The target is a stress-response A/B barrel domain-containing protein from Sistotremastrum: MPVLIKFTPTSTESDKRAWADSLAALKDLIPQVKDIKIGTKIPHVKDGGWDNGAILTFDNKSDLDIYAKAKPHVDYQAATADLTLDKLIFDIEV

The starting binder was a 64-residue minibinder: SKPTLEIFIVKKRGIIAVWLIFRDEDGKEEVYFIVLKEEEDVEEFVKELTKEMEENGGTVRIYR

Computed backbone of the complex, before any changes:
Amino acid sequence: MPVLIKFTPTSTESDKRAWADSLAALKDLIPQVKDIKIGTKIPHVKDGGWDNGAILTFDNKSDLDIYAKAKPHVDYQAATADLTLDKLIFDIEV
Amino acid sequence: SKPTLEIFIVKKRGIIAVWLIFRDEDGKEEVYFIVLKEEEDVEEFVKELTKEMEENGGTVRIYR
């Protein structure tokens, strides 16, 4: 499950690093998350300002649904809400 | 083992995200993404990257 995030204009590099670190930590807190890959952006002039991205891996939809409701994920969303201008979630099966 | 590249092309809301998962000969992984708007730019980027990877003895898999 690839995701992209666009941060608020006032977000610092420290805030962006904290976003990546706290997202990556969810792998250790939520057993249904099999992997989290933090992506490095390749800059492009017409990219629309998408700042960061990650890929979350689940065995199935049921595990994704459990992740979505898990307390560590809900707490993460609350802690990062003020940094987030926009988010895109891509649903893919491989 | 040979180096590998997996390319994931995903589209939503009029943007195209191209995700790159590189694995080197030691199995070390690097993950990148580029955001593009035009299919032509995506195909050019993927073609050039595939050519470079294969010229260096690696393999490429593309998921659309």

The site was a face of the target's β-sheet, with hydrophobic P2, L4, I55, L88 and F90 bordered by charged D35, K37 and D86. The binder laid its own sheet across this face, and its third strand made backbone hydrogen bonds with target T40 and I42, beside the loop holding target P43 and H44.

Nothing here was measured: every structure and outcome is a prediction. Below, residues belong to the binder unless marked as the target's.

## Mutant 1: V10P and W19F

Together, V10P and W19F boosted predicted affinity. On strand 2, F19 kept the tryptophan's contacts with target P2, G53, A54 and I55 and added target L4, which A17 and V35 now reached too. On strand 1, P10 stayed against target F90 and traded target I92 for P2. The smaller ring at 19 may have let the sheets settle closer, though neither swap was tested alone. This became the working design.

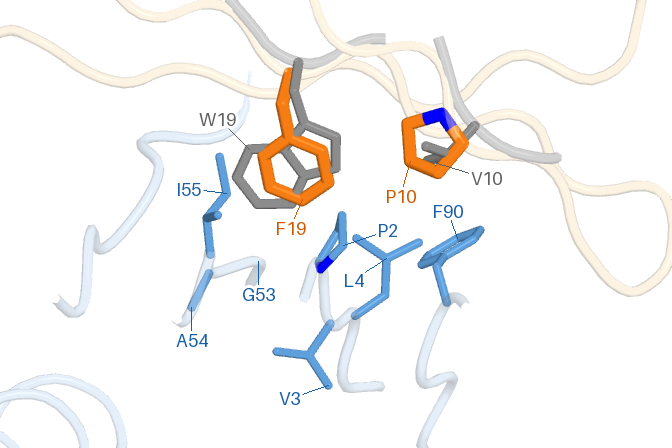
W19F and V10P near target P2, L4, I55 and F90, with old side chains in gray, new ones in orange and target residues in blue. Dashes in these pictures mark polar contacts in a single prediction; the text counts only contacts that most of the models share.

## Mutant 2: L20E and F33N

As for L20E and F33N, the binder was predicted to bind far worse, and it could not be placed reliably on the target. L20 had only grazed target I42, but F33 had lain across target L4, G39, T40, K41, N52 and G53. Glycines leave room for a flat ring, and a small, polar asparagine probably could not fill that space.

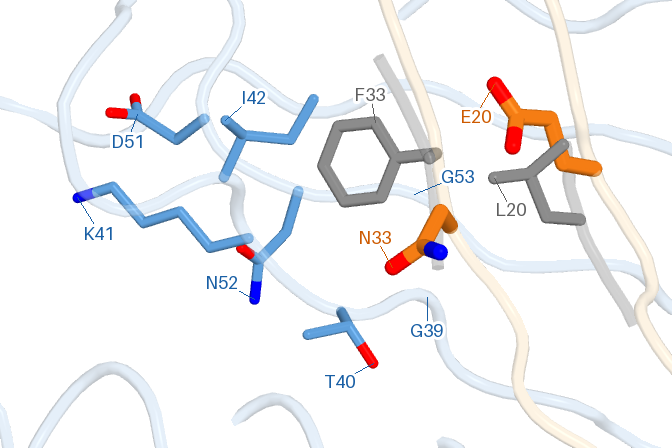
F33N and L20E beside target G39 to I42, N52 and G53.

## Mutant 3: E29Q

With E29Q, the binder likely ranked alongside the working design, and the swap was not kept. On strand 3, E29 had formed a salt bridge with target K37 while sitting near the negative target D35. Neutral glutamine still leaned on that lysine, so the lost attraction and the relieved repulsion may have cancelled out.

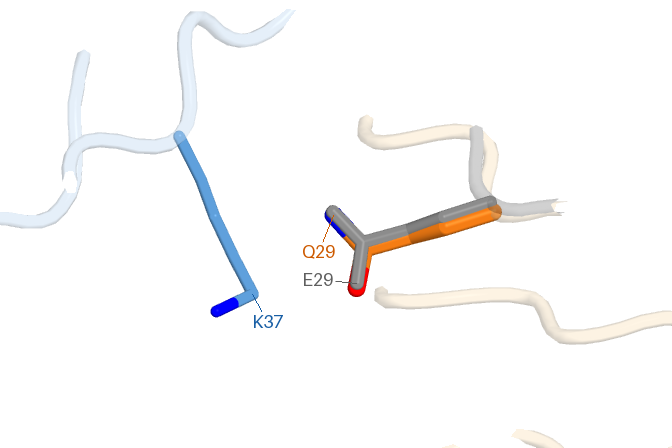
E29Q next to target K37.

## Mutant 4: K12G, F19S and L36Q

The K12G, F19S and L36Q swaps severely compromised predicted affinity, leaving no trustworthy model of the complex. K12 had rested on target L88 and F90 and hydrogen-bonded to the backbone of target I89, while L36 had touched target H44. Replacing the central F19 ring with serine plausibly left hydrophobic surface uncovered, but the three effects cannot be separated.

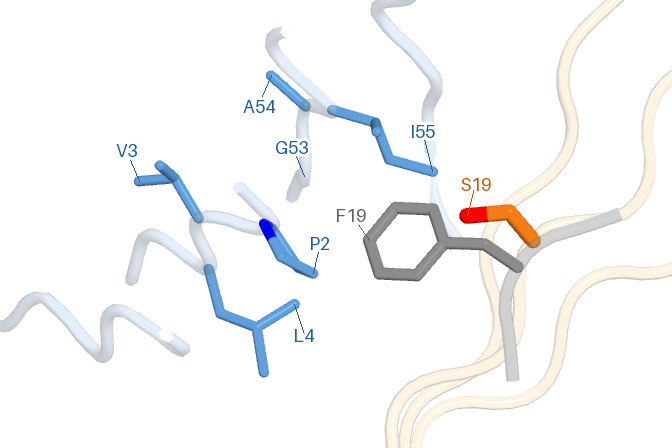
F19S opposite target P2, L4, G53, A54 and I55.

## Mutant 5: P10D

With P10D, the binder ended up binding worse in the prediction. Aspartate kept the contact with target F90 but lost target P2, and nearby K12 let go of target L88, I89 and F90. A charge is costly to bury against hydrophobic residues, which may explain why this end of strand 1 loosened.

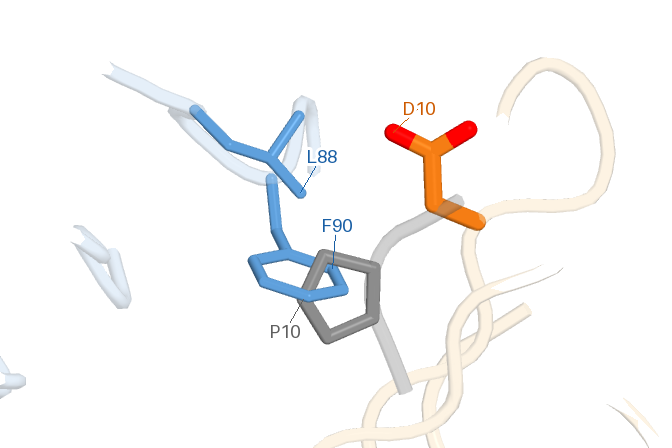
P10D near target L88 and F90, with the old binder laid onto the new pose.

## Mutant 6: K12E, R23K and F33Y

With K12E, R23K and F33Y, the binder was predicted to rank far below the working design. Y33 preserved the phenylalanine's contacts and added hydrogen bonds to the target backbone from W50 to G53. However, E12 lost the lysine's hold on target L88, I89 and F90, and I15 left target W50. K23 made no lasting contact. The losses at 12 may have outweighed the new bonds, or the tyrosine may itself have been a poor fit.

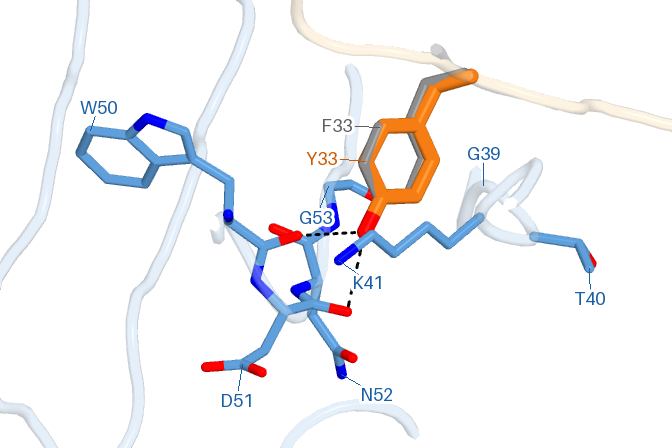
F33Y among target G39 to K41 and W50 to G53.

## Mutant 7: E29D, Y32F and F33D

Combining E29D, Y32F and F33D sharply reduced predicted affinity, and no convincing bound arrangement emerged. All three sit on strand 3, where E29 had paired with target K37 and Y32 had lain against target T40 and I42. F33D is the likeliest culprit, since it put a short, charged side chain where a ring had covered the target's sheet.

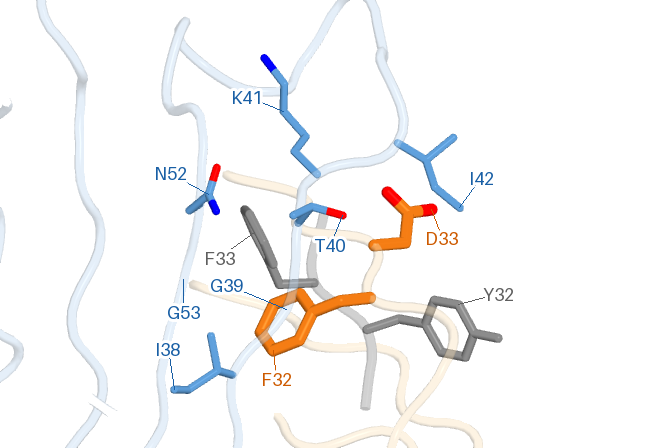
F33D and Y32F along target I38 to I42, N52 and G53.

## Mutant 8: I34R

As for I34R, the binder was predicted to bind better. Isoleucine had reached from strand 3 to target I42 and H44. Arginine kept both contacts and added hydrogen bonds to the backbone of target I42 and P43. It seems suited to this loop, with a long stem for packing and a tip that can donate to exposed carbonyls. R34 joined the working design.

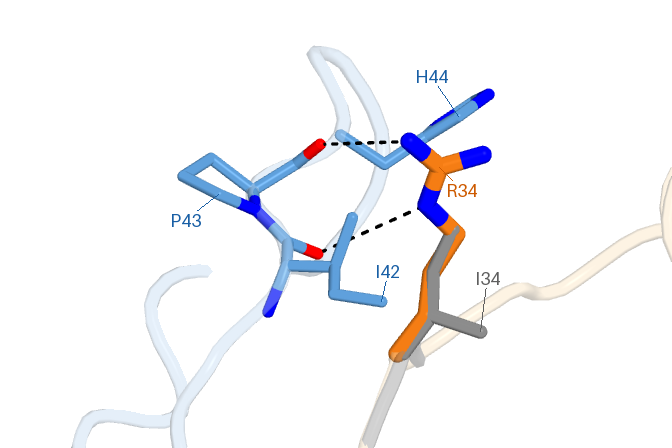
I34R against target I42, P43 and H44.

## Mutant 9: I15F and A17L

I15F and A17L put the binder far below the working design in predicted binding. Both enlarged side chains on strand 2. F15 kept target L88 but exchanged target W50 for F90, and L17 added target P2 to the alanine's contacts with target L4 and F90. The binder shifted, and K12 lost target L88 and its bond to target I89. The extra bulk probably did not fit between the sheets.

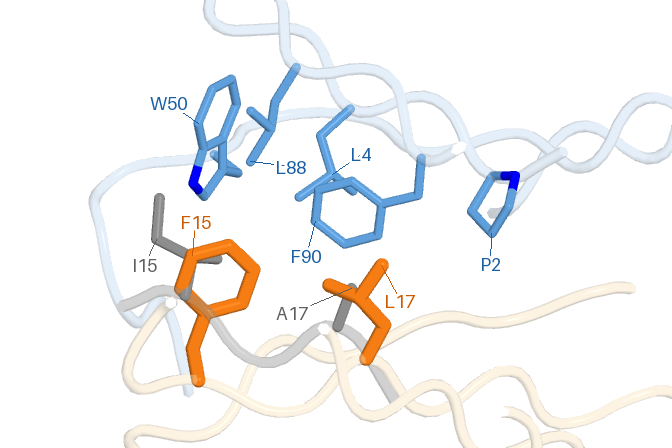
I15F and A17L facing target P2, L4, W50, L88 and F90.

## Mutant 10: R13Q, E29K and L36D

The R13Q, E29K and L36D swaps greatly weakened predicted affinity. Two salt bridges disappeared, one from the loop residue R13 to target D86 and one from E29 to target K37. D36 replaced leucine's packing against target H44 with a hydrogen bond, which apparently could not make up for losing charge pairs on both sides of the site.

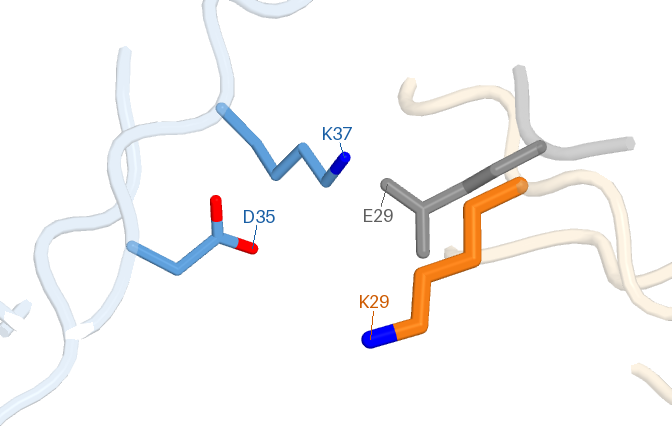
E29K near target D35 and K37.

## Mutant 11: E29K

With E29K alone, modelled binding ended up worse. K29 found a salt bridge with target D35, but gave up the one with target K37 while still lying against that positive side chain. I21 also lost touch with target K37. Since neutral glutamine had been tolerated, placing two lysines together seems a likelier cause than removing the acid.

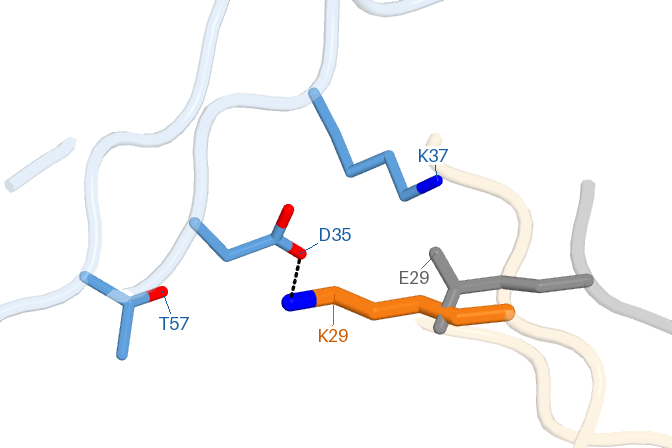
E29K with target D35, K37 and T57.

## Mutant 12: F8L, P10V and F45W

With F8L, P10V and F45W, the binder was predicted to rank above the working design. F8 had by now no consistent partner, whereas L8 reached target I55. On the helix, the larger W45 settled against target I42, which phenylalanine had only brushed. V10 restored the starting residue and touched target P2, F90 and I92, just as proline did at this stage. The gain may therefore have come from new hydrophobic packing at 8 or 45. All three swaps were carried forward.

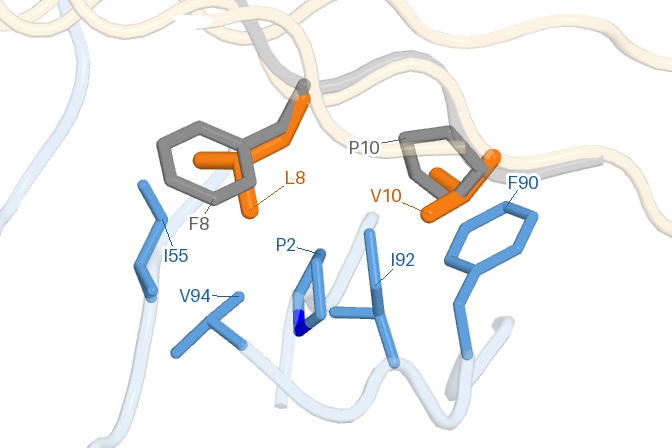
P10V and F8L near target P2, I55, F90, I92 and V94.

## Mutant 13: E29D and R64K

The E29D and R64K pair compromised predicted affinity. The shorter aspartate no longer reached target K37, yet stayed near target D35, apparently keeping the repulsion without the attraction. At the binder's C-terminus, arginine and lysine alike only skimmed target I92, which points to position 29 as the likelier cause.

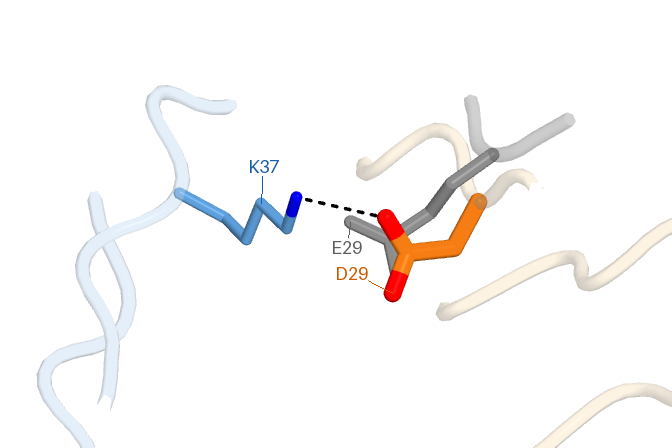
E29D beside target K37.

## Mutant 14: R34G

As for R34G, the binder was expected to bind worse. Glycine lost the contact with target H44 and the hydrogen bond to target P43, and scarcely met target I42. This single swap supports a role for the arginine side chain, although glycine may also have made strand 3 more flexible.

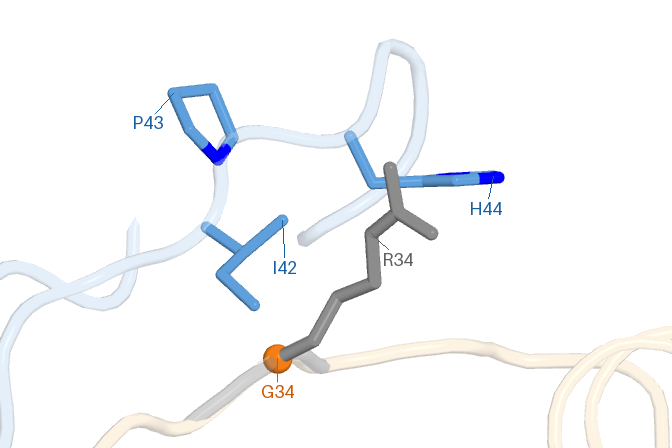
R34G by target I42, P43 and H44.

## Mutant 15: V10D and R34V

With V10D and R34V, predicted binding fell far below that of the working design. V34 still touched target I42 and H44 but could not hydrogen-bond to target P43. D10 left target P2, F90 and I92 for target L88, and K12 again lost its contacts. The echo of P10D suggests that this hydrophobic patch tolerates aspartate poorly.

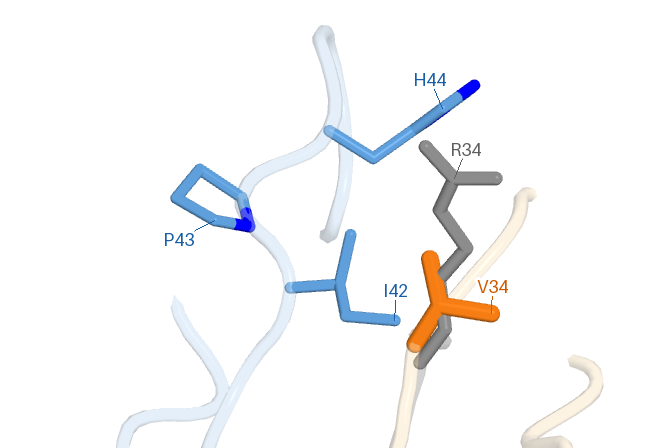
R34V alongside target I42, P43 and H44.

## Mutant 16: L8E and R13Q

The L8E and R13Q swaps lowered predicted affinity. Where leucine had nestled against target I55, glutamate made only glancing contact with target P2, I55 and I92. Q13 lost the salt bridge to target D86 and most of the contact with target L88. Either loss, hydrophobic or electrostatic, could account for the decline.

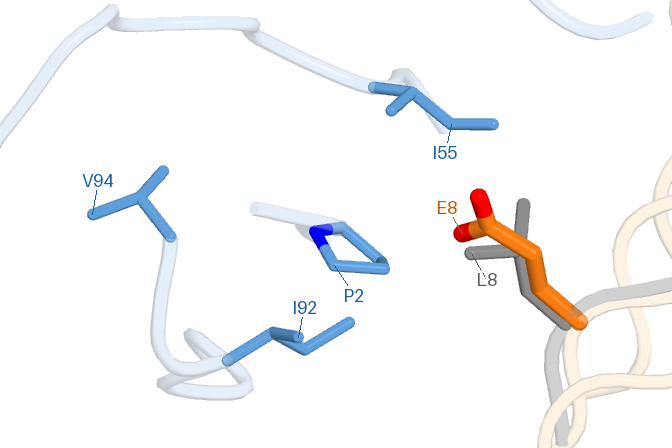
L8E near target P2, I55, I92 and V94.

## Mutant 17: A17M, L20M and R34Y

With A17M, L20M and R34Y, the binder ended up far worse in modelled binding. Y34 kept target I42 but lost target H44 and the bond to target P43, while M20 stayed peripheral. M17 touched target L4 and F90 as alanine had, but F19 lost target P2 and L4, and I21 lost target I55. A longer side chain at 17 may have propped the sheets apart.

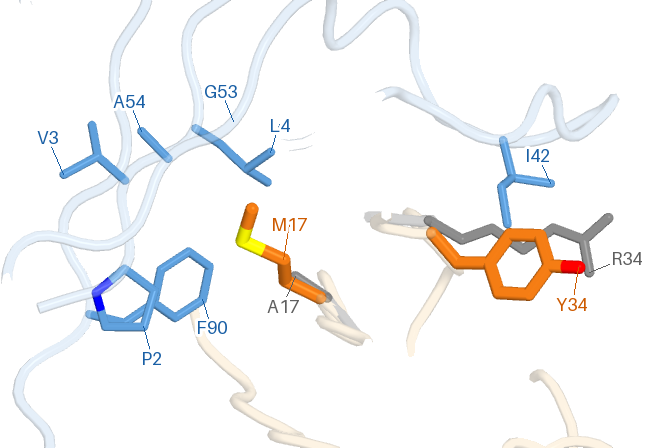
A17M and R34Y with target P2, L4, I42 and F90.

## Mutant 18: L20I and R34M

With L20I and R34M, the binder likely ranked below the working design. Position 20 went from a faint contact with target I42 to no steady one. Methionine matched arginine's packing against target I42 and H44 but had no donor for the backbone of target P43, again suggesting that the polar tip mattered.

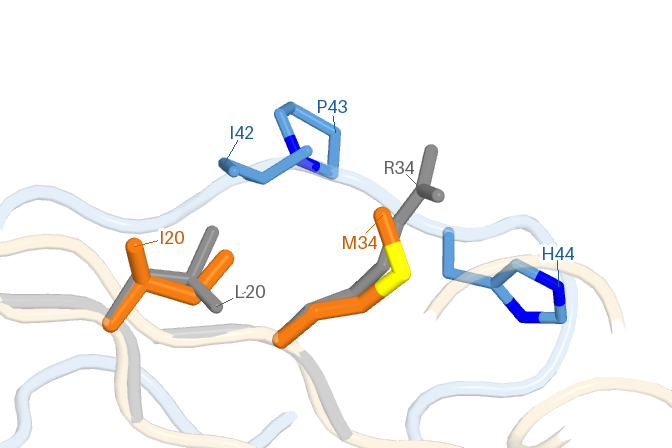
R34M and L20I near target I42, P43 and H44.

## Mutant 19: R23K

The R23K swap left predicted affinity about the same and was not kept. On strand 2, R23 had sat close to the likewise positive target K37, while lysine had no stable partner. Any repulsion relieved was apparently too small to matter.

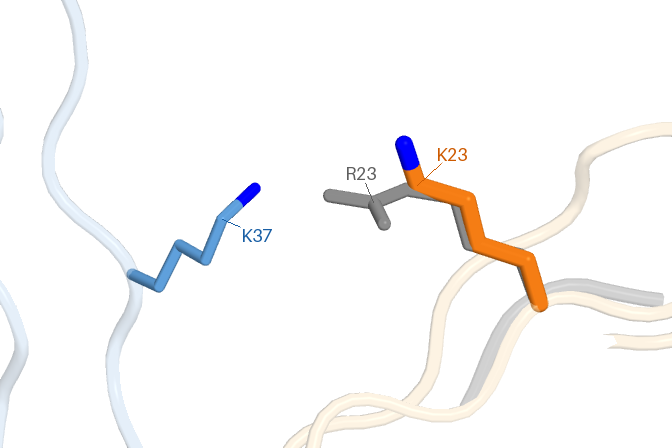
R23K near target K37.

## The final design

The best design was mutant 12: SKPTLEILIVKKRGIIAVFLIFRDEDGKEEVYFRVLKEEEDVEEWVKELTKEMEENGGTVRIYR

It differed from the start by F8L, W19F, I34R and F45W, with position 10 back at valine. It was predicted to bind far better than the starting binder, through a confidently modelled interface.

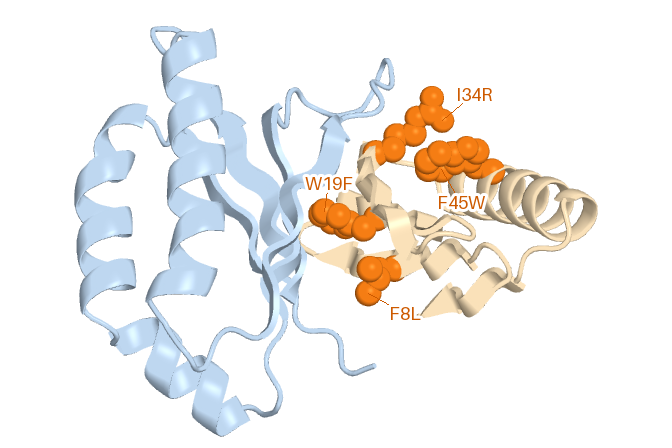
The final complex, with the target in pale blue, the binder in pale orange and side chains that differ from the start as orange spheres.

## What this target wants

The predictions favor a binder strand paired with the backbone of target T40 and I42, next to a closely fitted hydrophobic face. F19 and F33 carry the center, covering target L4, I55 and the space over target G39 and G53. Around them, the favored design uses modest nonpolar side chains at 8, 10, 15 and 17, with W45 against target I42.

At the rim, the predictions favor long polar side chains: K12 and R34 for the backbone of target I89 and P43 respectively, R13 for target D86, and glutamate or glutamine at 29 for target K37. Position 23 accepts arginine or lysine.

Single swaps argue against aspartate at 10, lysine at 29 and glycine at 34. Combined swaps, with less certainty about each position, also argue against small polar residues at 19 or 33, extra bulk at 15 and 17, a shortened acid at 29, and removing the positive side chains at 12 and 13.